Mutating a nanobody against the Clp R domain of ClpB

The target was the Clp R domain of the chaperone ClpB from Brucella suis biovar 1. The site combined a helical face with a neighbouring glycine-rich loop and a short strand.

Target sequence: IEKYTERVRGFIQSAQTFALSSGNQQFTPEHILKVLIDDDEGLAASLVERAGGRVGDVRMGLQSALEKLPKVSGGNDQLYLSQPLAKVFSLAEELASKAGDSFVTVERLLTALAMEKSAKTSEILSAAGVTPTALNRVINDMRKG

Starting nanobody (VHH): EVQVVESGGGLVQPGGSLRLSCAASGFTLSSSNRIMGWYRQAPGNQHERVAIINSYGTAYYPDSVKGRFTISRDNAKNTGYLQMNSLKSEDTAVYYCATFEFRGFTVKLDYWGQGTQVTVSS

Predicted starting complex, target first:
Amino acid sequence: IEKYTERVRGFIQSAQTFALSSGNQQFTPEHILKVLIDDDEGLAASLVERAGGRVGDVRMGLQSALEKLPKVSGGNDQLYLSQPLAKVFSLAEELASKAGDSFVTVERLLTALAMEKSAKTSEILSAAGVTPTALNRVINDMRKG
Amino acid sequence: EVQVVESGGGLVQPGGSLRLSCAASGFTLSSSNRIMGWYRQAPGNQHERVAIINSYGTAYYPDSVKGRFTISRDNAKNTGYLQMNSLKSEDTAVYYCATFEFRGFTVKLDYWGQGTQVTVSS
């Protein structure tokens, strides 16, 4: 968790809060993508658009996927890290390291969500027209400018 | 001595308002690693979450109370609040304050209060 920027730590905490509020026991990639796309400052949504994606399709795919997640009646005492999300975090850390970043940023986390095949978010993003290659190109262009 | 204590419950008519308080002692609500929430339980039912707020101020509500209930925190007073407006008979329940602690990528229930009764009746 210390490898992440303060902004990303905030998104992770918001996604954990959202998962608890939804009655889910598993913390999933869908929860992360949901809070990133819903962010008021719109960085993730902007990256999706600039990569040629359709943010509306992402939102629709997320709504469908989140509705299908198991819910626990009687309240949640704990939230457990799902295996797909653990892989997303590992991949995001690898992407940041390869890019020479000191910390994992929103951009790297979004790219990992698109790349990790075990995560439903890769399928959602692909269906919305977002590829990891296009995201990398957009991110590289932003960092040069 | 480490606890959360709810207050502010009572009897109110439909359409009325109440403000519940959750006073924390023995620990700090403002810790960046804590979530605070309000839950309610009517007789014969399981607990229902009615509000959750994280350390960054982001709040979530179920549809049953969205637009009527507002959760907030006053870090200087180490106290959380639930403002309940436009109350309905269906809101009658014991209301509990709860805290959760972030532990890396997991979250675990920390403290749970003893509850305060809210009764909405004419």

Numbering is sequential along each chain and follows no antibody scheme. All structures and binding changes were computed predictions, not measurements.

In the starting model, the binder's CDR2 lay across the target helix from Glu6 to Ser21. CDR3 paired with the target strand from Asp77 to Leu79 and set its own Phe105 among hydrophobic side chains. Each step mutated the best design so far, called the parent, and its mutations were kept only if the variant scored higher.

1. R34T and F100L changed a CDR1 arginine that grazed target Gln13 and a CDR3 phenylalanine that rested on target Leu20. The pair was predicted to weaken binding and was dropped. The variant could not be placed reliably on the target, so the contacts offered no explanation.

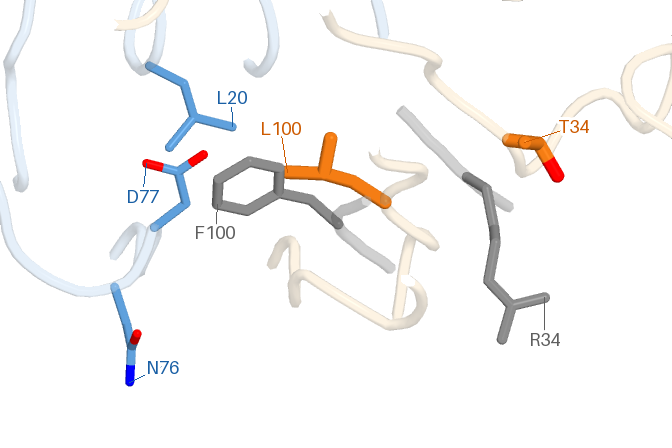
F100L and R34T, with old side chains in gray, new ones in orange, and target Leu20, Asn76 and Asp77 in blue. Each close-up shows one of several predicted models, with close polar atoms joined by dashes; only those that persist from model to model count as bonds in the text.

2. T106D and V107A altered CDR3, where the threonine had only brushed the target and the valine had packed against target Gln16, Leu20 and Leu79. The variant scored slightly above the parent and replaced it. Asp106 hydrogen-bonded to the backbone of target Leu81, while Ala107 gave up the packing but kept the backbone pairing with target Leu79. In the framework, Tyr39 gained a hydrogen bond and Arg49 a salt bridge, both to target Asp77. These polar gains may have just outweighed the lost packing.

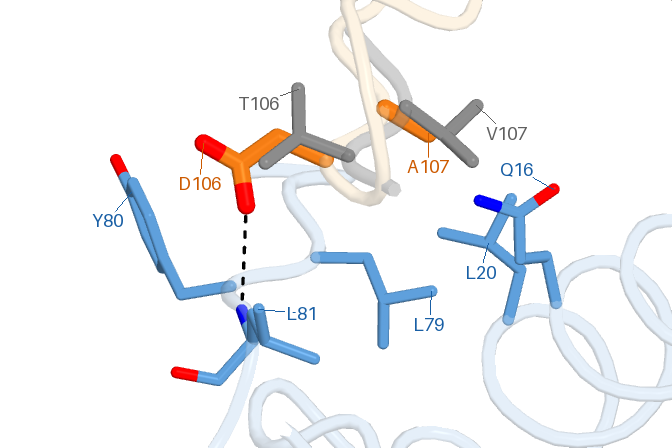
T106D and V107A beside target Gln16, Leu20, Leu79, Tyr80 and Leu81.

3. N54Q lengthened a CDR2 asparagine that sat against target Gln13 and Thr17 and hydrogen-bonded to Ser14, while D106V removed the aspartate bonded to target Leu81. The result scored below the parent, with no dependable model of the complex. A valine side chain cannot hydrogen-bond, and glutamine may have been too long to fit against the helix, but the effects could not be separated.

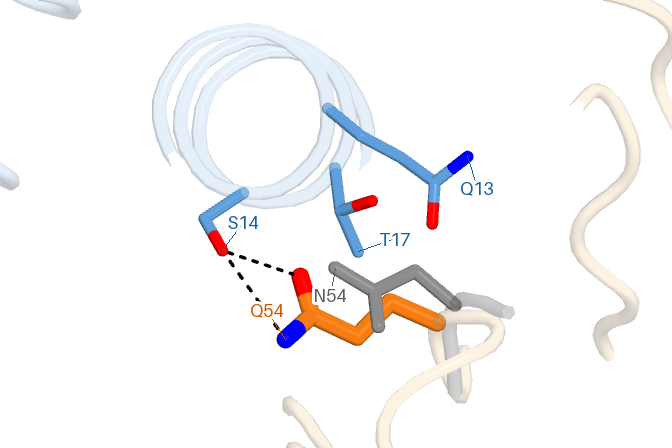
N54Q with target Gln13, Ser14 and Thr17.

4. N54Y put an aromatic ring in place of the same helix-facing asparagine, and F102L trimmed a CDR3 residue lying on target Gln13 and Gln16. Together they were expected to reduce affinity. The binding geometry was again uncertain, so crowding by the tyrosine was only a plausible guess.

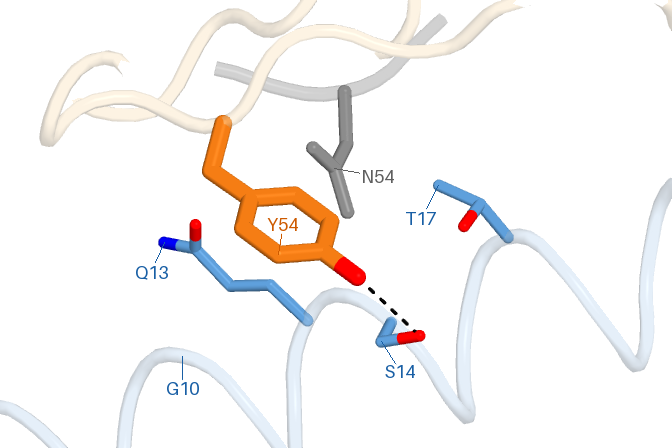
N54Y near target Gly10, Gln13, Ser14 and Thr17.

5. N54Q returned with Y60Q, which replaced a CDR2 tyrosine that covered target Thr17, Phe18 and Ser21 and bonded to the backbone of Ser14. Binding was predicted to weaken, and no trustworthy placement emerged. A flexible amide would probably cover that stretch of helix less well than a flat ring, although the change at binder position 54 could equally have been responsible.

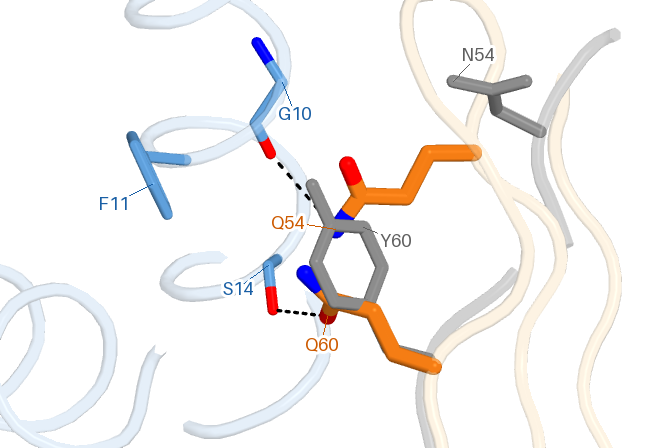
N54Q and Y60Q, with the old binder overlaid on the new pose, near target Gly10, Phe11 and Ser14.

6. I52Q made a polar residue of the CDR2 isoleucine packed on target Thr17, Leu20 and Ser21, and A107I enlarged the alanine paired with target Leu79. This variant scored far below the parent and could not be positioned with confidence. Burying an amide against a leucine is usually costly, and isoleucine may have been too large at a CDR3 position that had accommodated valine.

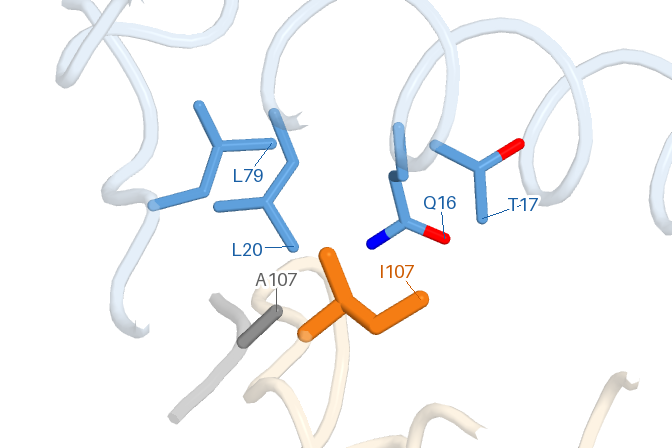
A107I among target Gln16, Thr17, Leu20 and Leu79.

7. Y56G removed a CDR2 tyrosine that hydrogen-bonded to target Glu6 and lay over Gly10 and Gln13. L109P replaced a CDR3 leucine whose backbone paired with target Asp77. The combination was expected to hurt binding. Gly56 kept only a faint contact with target Gln13, and Pro109 touched target Gln78 but lost the pairing. Proline has no amide hydrogen and suits strands poorly, so the binder probably lost support on both the helix and the strand.

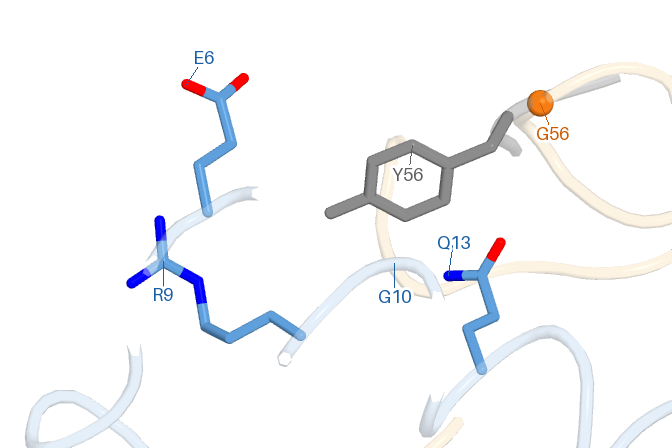
Y56G opposite target Glu6, Arg9, Gly10 and Gln13.

8. Y56R exchanged that same tyrosine near target Glu6 for arginine, and F102I replaced the ring resting on target Gln13 and Gln16. The pair was predicted to strengthen binding greatly and was carried forward. Arg56 formed a salt bridge with target Glu6, still covered Gly10 and hydrogen-bonded to Gln13, whereas Ile102 scarcely reached target Gln16. Framework His47 gained a backbone bond to target Gly74, though binder Asn54 and Ser55 each lost a hydrogen bond. The likeliest source of the gain was arginine, which can lie along a helix and deliver a charge at its tip, but it was not tested alone.

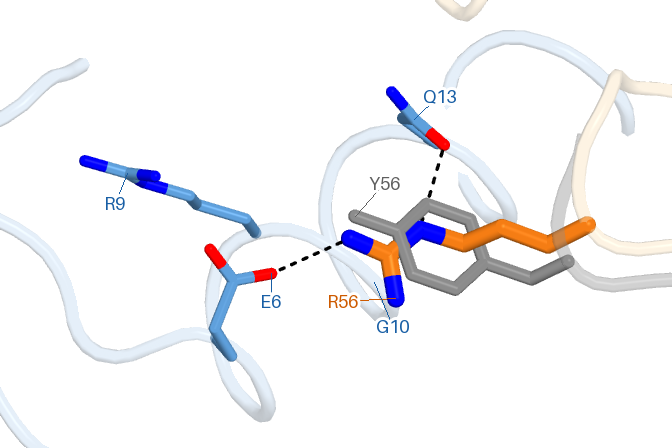
Y56R opposite target Glu6, Arg9, Gly10 and Gln13.

9. D106T and A107V restored the starting residues where the aspartate touched target Tyr80 and Leu81 and the alanine paired with Leu79. The variant scored about level with the parent, which was retained. Thr106 lost the bond to target Leu81, while Val107 regained packing on target Gln16 and Leu79. In this background, the polar contact and the extra packing seemed roughly interchangeable.

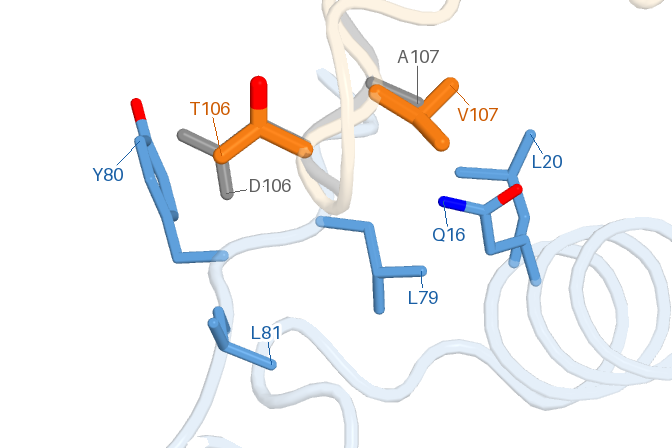
D106T and A107V beside target Gln16, Leu20, Leu79, Tyr80 and Leu81.

10. I53L changed a CDR2 residue in marginal contact with target Thr17, and K108T shortened a CDR3 lysine lying against target Gln78. Predicted binding hardly moved, and neither was kept. Leu53 made no lasting contact. Thr108 added a hydrogen bond to target Gln78, but binder Leu109 lost its backbone pairing with target Asp77, so gains and losses may have cancelled.

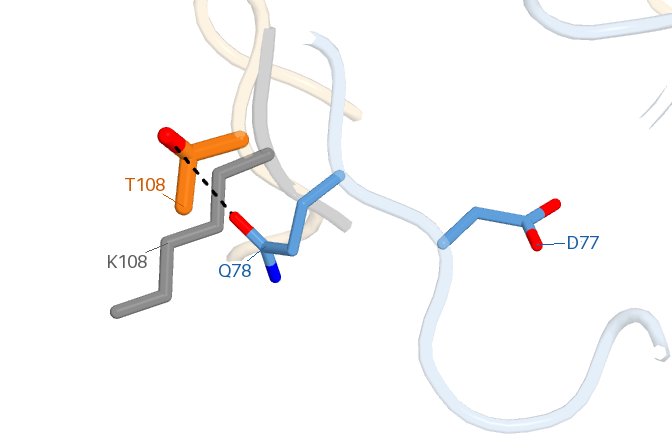
K108T with target Asp77 and Gln78.

11. R56S removed the arginine bridged to target Glu6, and D106F replaced the aspartate that met target Tyr80 and Leu81. Affinity was expected to fall sharply. Ser56 only skimmed target Gln13, and Phe106 leaned on target Tyr80 without bonding to Leu81. Since that bond had been given up at no clear cost in step 9, the missing arginine was the more probable cause.

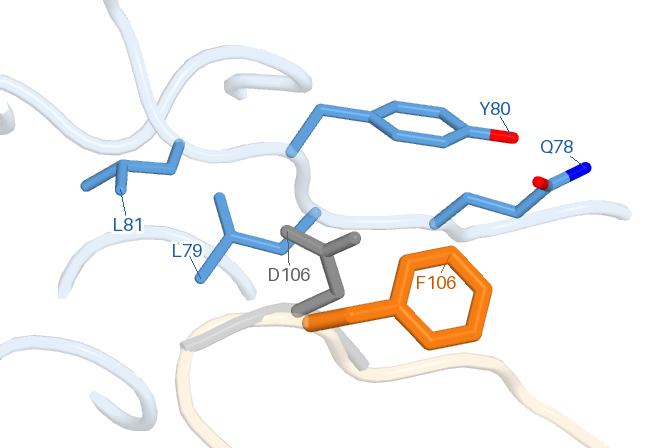
D106F alongside target Gln78, Leu79, Tyr80 and Leu81.

12. F100G deleted a CDR3 ring that touched target Leu20 and Asp77, and L109M changed the leucine that both paired with and packed against Asp77. The design scored slightly above the parent and took its place. Gly100 made no persistent contact, Met109 kept the backbone pairing, and binder Ile102 settled onto target Gln16. The contacts did not readily explain the gain, though glycine may have let the loop relax.

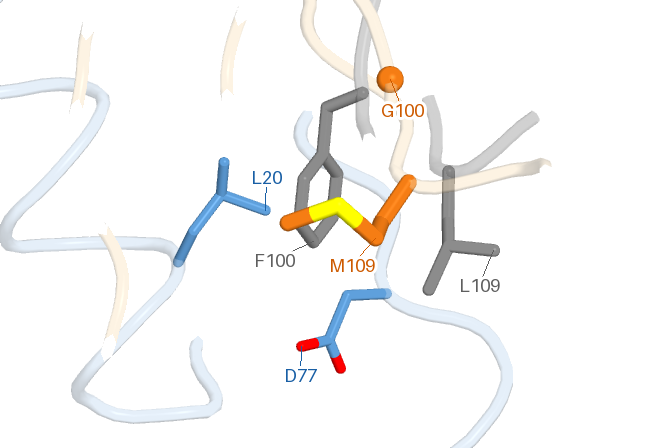
F100G and L109M near target Leu20 and Asp77.

13. K108D reversed the charge of the residue lying on target Gln78, and M109L restored leucine opposite target Asp77. Predicted affinity was essentially unchanged, so the parent stayed. Both contacts survived, while framework contacts shifted from target Ser73 and Gly74 toward Asn76, now met by binder Trp112. Charge at binder position 108 appeared to matter little, as would suit a neutral partner.

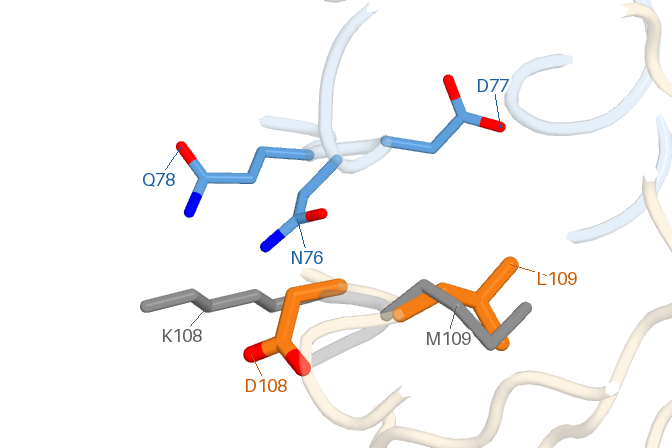
K108D and M109L along target Asn76, Asp77 and Gln78.

14. S55Q lengthened a CDR2 serine hydrogen-bonded to target Gln13, and M109K put a charge on the residue paired with target Asp77. The variant was predicted to bind much more weakly. Lys109 held the pairing and added a bond to the backbone of target Gly75. Gln55, however, had no stable contact, and binder Ser32 also lost its bond to target Gln13. Disruption around that glutamine seemed the better explanation, though a cost from the lysine could not be excluded.

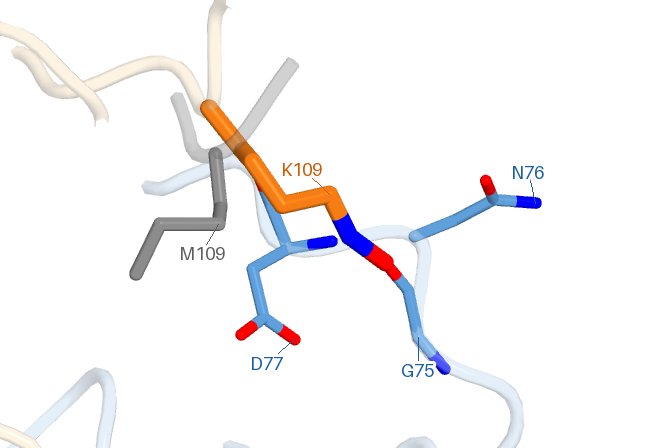
M109K with target Gly75, Asn76 and Asp77.

15. G104N and F105L altered the tip of CDR3. The glycine's backbone had bonded to target Gln16, and the phenylalanine had nestled among target Ile1, Ile12, Phe27, Leu81 and Phe89. The pair scored below the parent. Asn104 made no steady contact, and Leu105 kept its backbone bond to target Gln16 but reached only Leu81 and Phe89 in the pocket. Leucine probably underfilled the space, and asparagine may have disturbed the turn.

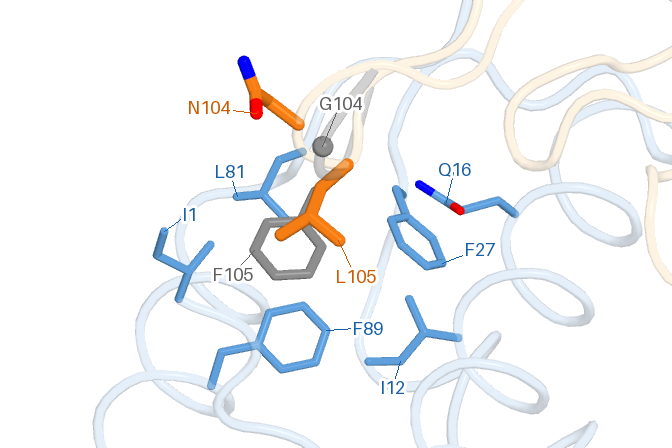
G104N and F105L among target Ile1, Ile12, Gln16, Phe27, Leu81 and Phe89.

16. S32L enlarged a CDR1 serine whose backbone bonded to target Gln13, and N54H replaced the asparagine that now touched target Gln13 and hydrogen-bonded to Thr17. These mutations were expected to reduce affinity severely. Leu32 barely met target Gln13, His54 lost target Thr17, and binder Ser55 lost its hydrogen bond as well. Larger side chains apparently fitted poorly so close to the helix, consistent with the earlier replacements of Asn54.

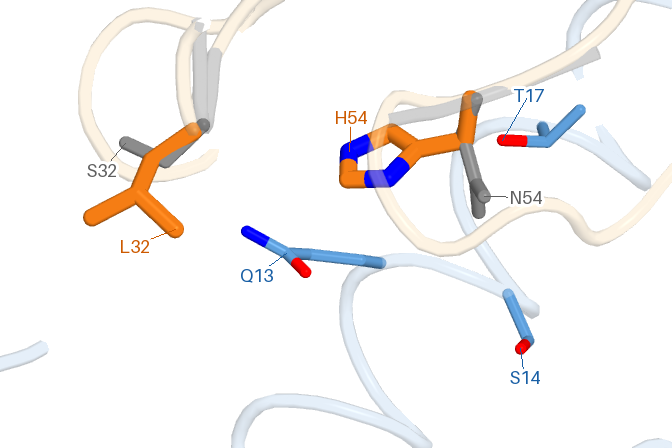
S32L and N54H around target Gln13, Ser14 and Thr17.

17. S32D placed an acid at the same CDR1 position beside target Gln13, and D106T replaced the aspartate contacting target Tyr80 and Leu81. The variant scored on a par with the parent and was not adopted. Asp32 preserved the backbone bond to target Gln13, while Thr106 made only glancing contacts. Serine itself therefore seemed dispensable at binder position 32 when that bond survived.

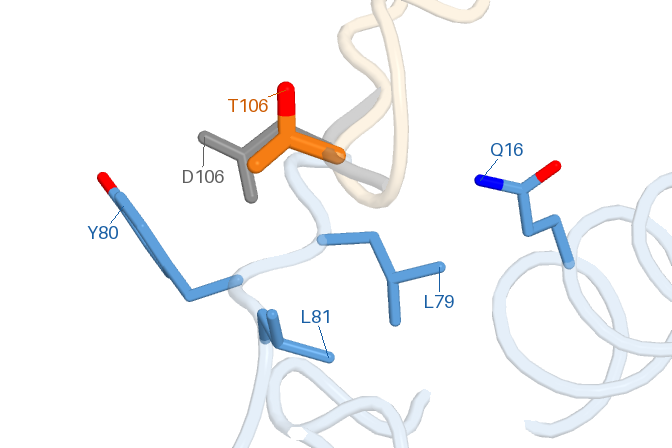
D106T beside target Gln16, Leu79, Tyr80 and Leu81.

18. I102F and M109L brought back the starting residues at the CDR3 positions lying on target Gln13 and Gln16 and pairing with target Asp77. No appreciable change in binding was predicted, and the parent stood. Phe102 covered the same glutamines, and Leu109 kept the pairing while also touching target Leu20. This suggested that the gain in step 8 had owed more to Arg56 than to Ile102.

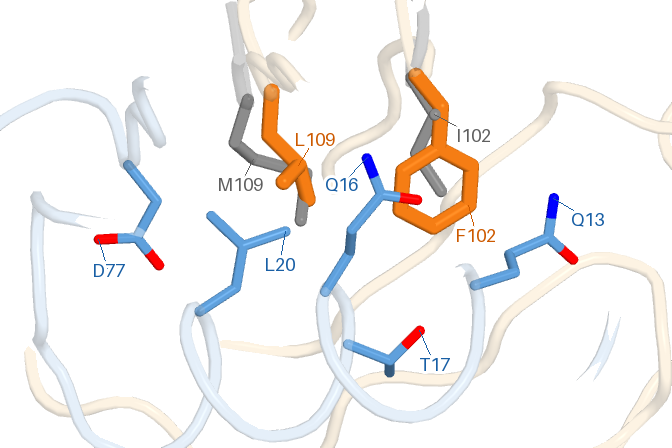
I102F and M109L with target Gln13, Gln16, Thr17, Leu20 and Asp77.

The best design was the one made in step 12, carrying Y56R, F100G, F102I, T106D, V107A and L109M. It scored far above the starting nanobody, and its interface was modelled with confidence.

Final sequence: EVQVVESGGGLVQPGGSLRLSCAASGFTLSSSNRIMGWYRQAPGNQHERVAIINSRGTAYYPDSVKGRFTISRDNAKNTGYLQMNSLKSEDTAVYYCATGEIRGFDAKMDYWGQGTQVTVSS

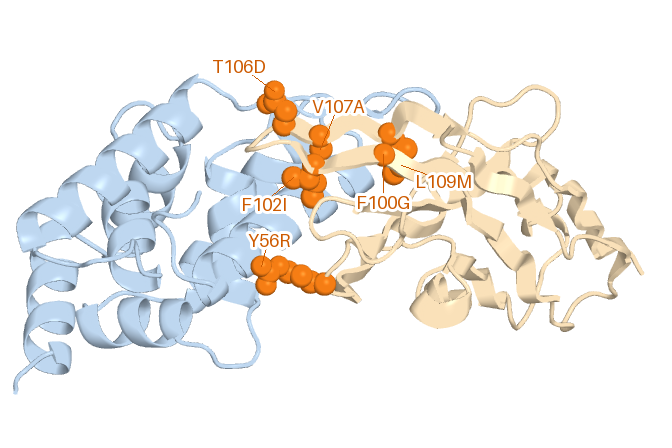
The final complex, with the target in pale blue, the binder in pale orange and the side chains that differ from the start as orange spheres.

Because the mutations came in pairs, the preferences of single positions remain inferences. Along the target helix, the predictions favored a long, positive side chain at binder position 56 to reach target Glu6. They also favored small polar residues, Asn54 and Ser55, against target Thr17 and Gln13, with binder Ile52 and Tyr60 providing nonpolar and aromatic cover farther along. In CDR3 they favored Gly104 followed by a large aromatic residue, Phe105, to fill the target's hydrophobic pocket.

Along the target strand, the favored designs kept backbone pairing from binder positions 107 and 109 to target Leu79 and Asp77, supported by framework Tyr39 and Arg49. Side chains there were more negotiable: alanine or valine served at 107, leucine or methionine at 109, and several polar residues at 106 and 108. The predictions argued against enlarging binder residues 54 and 55, putting leucine at 32 or glutamine at 52 or 60, shrinking 56 or 105, and interrupting the strand pairing with proline.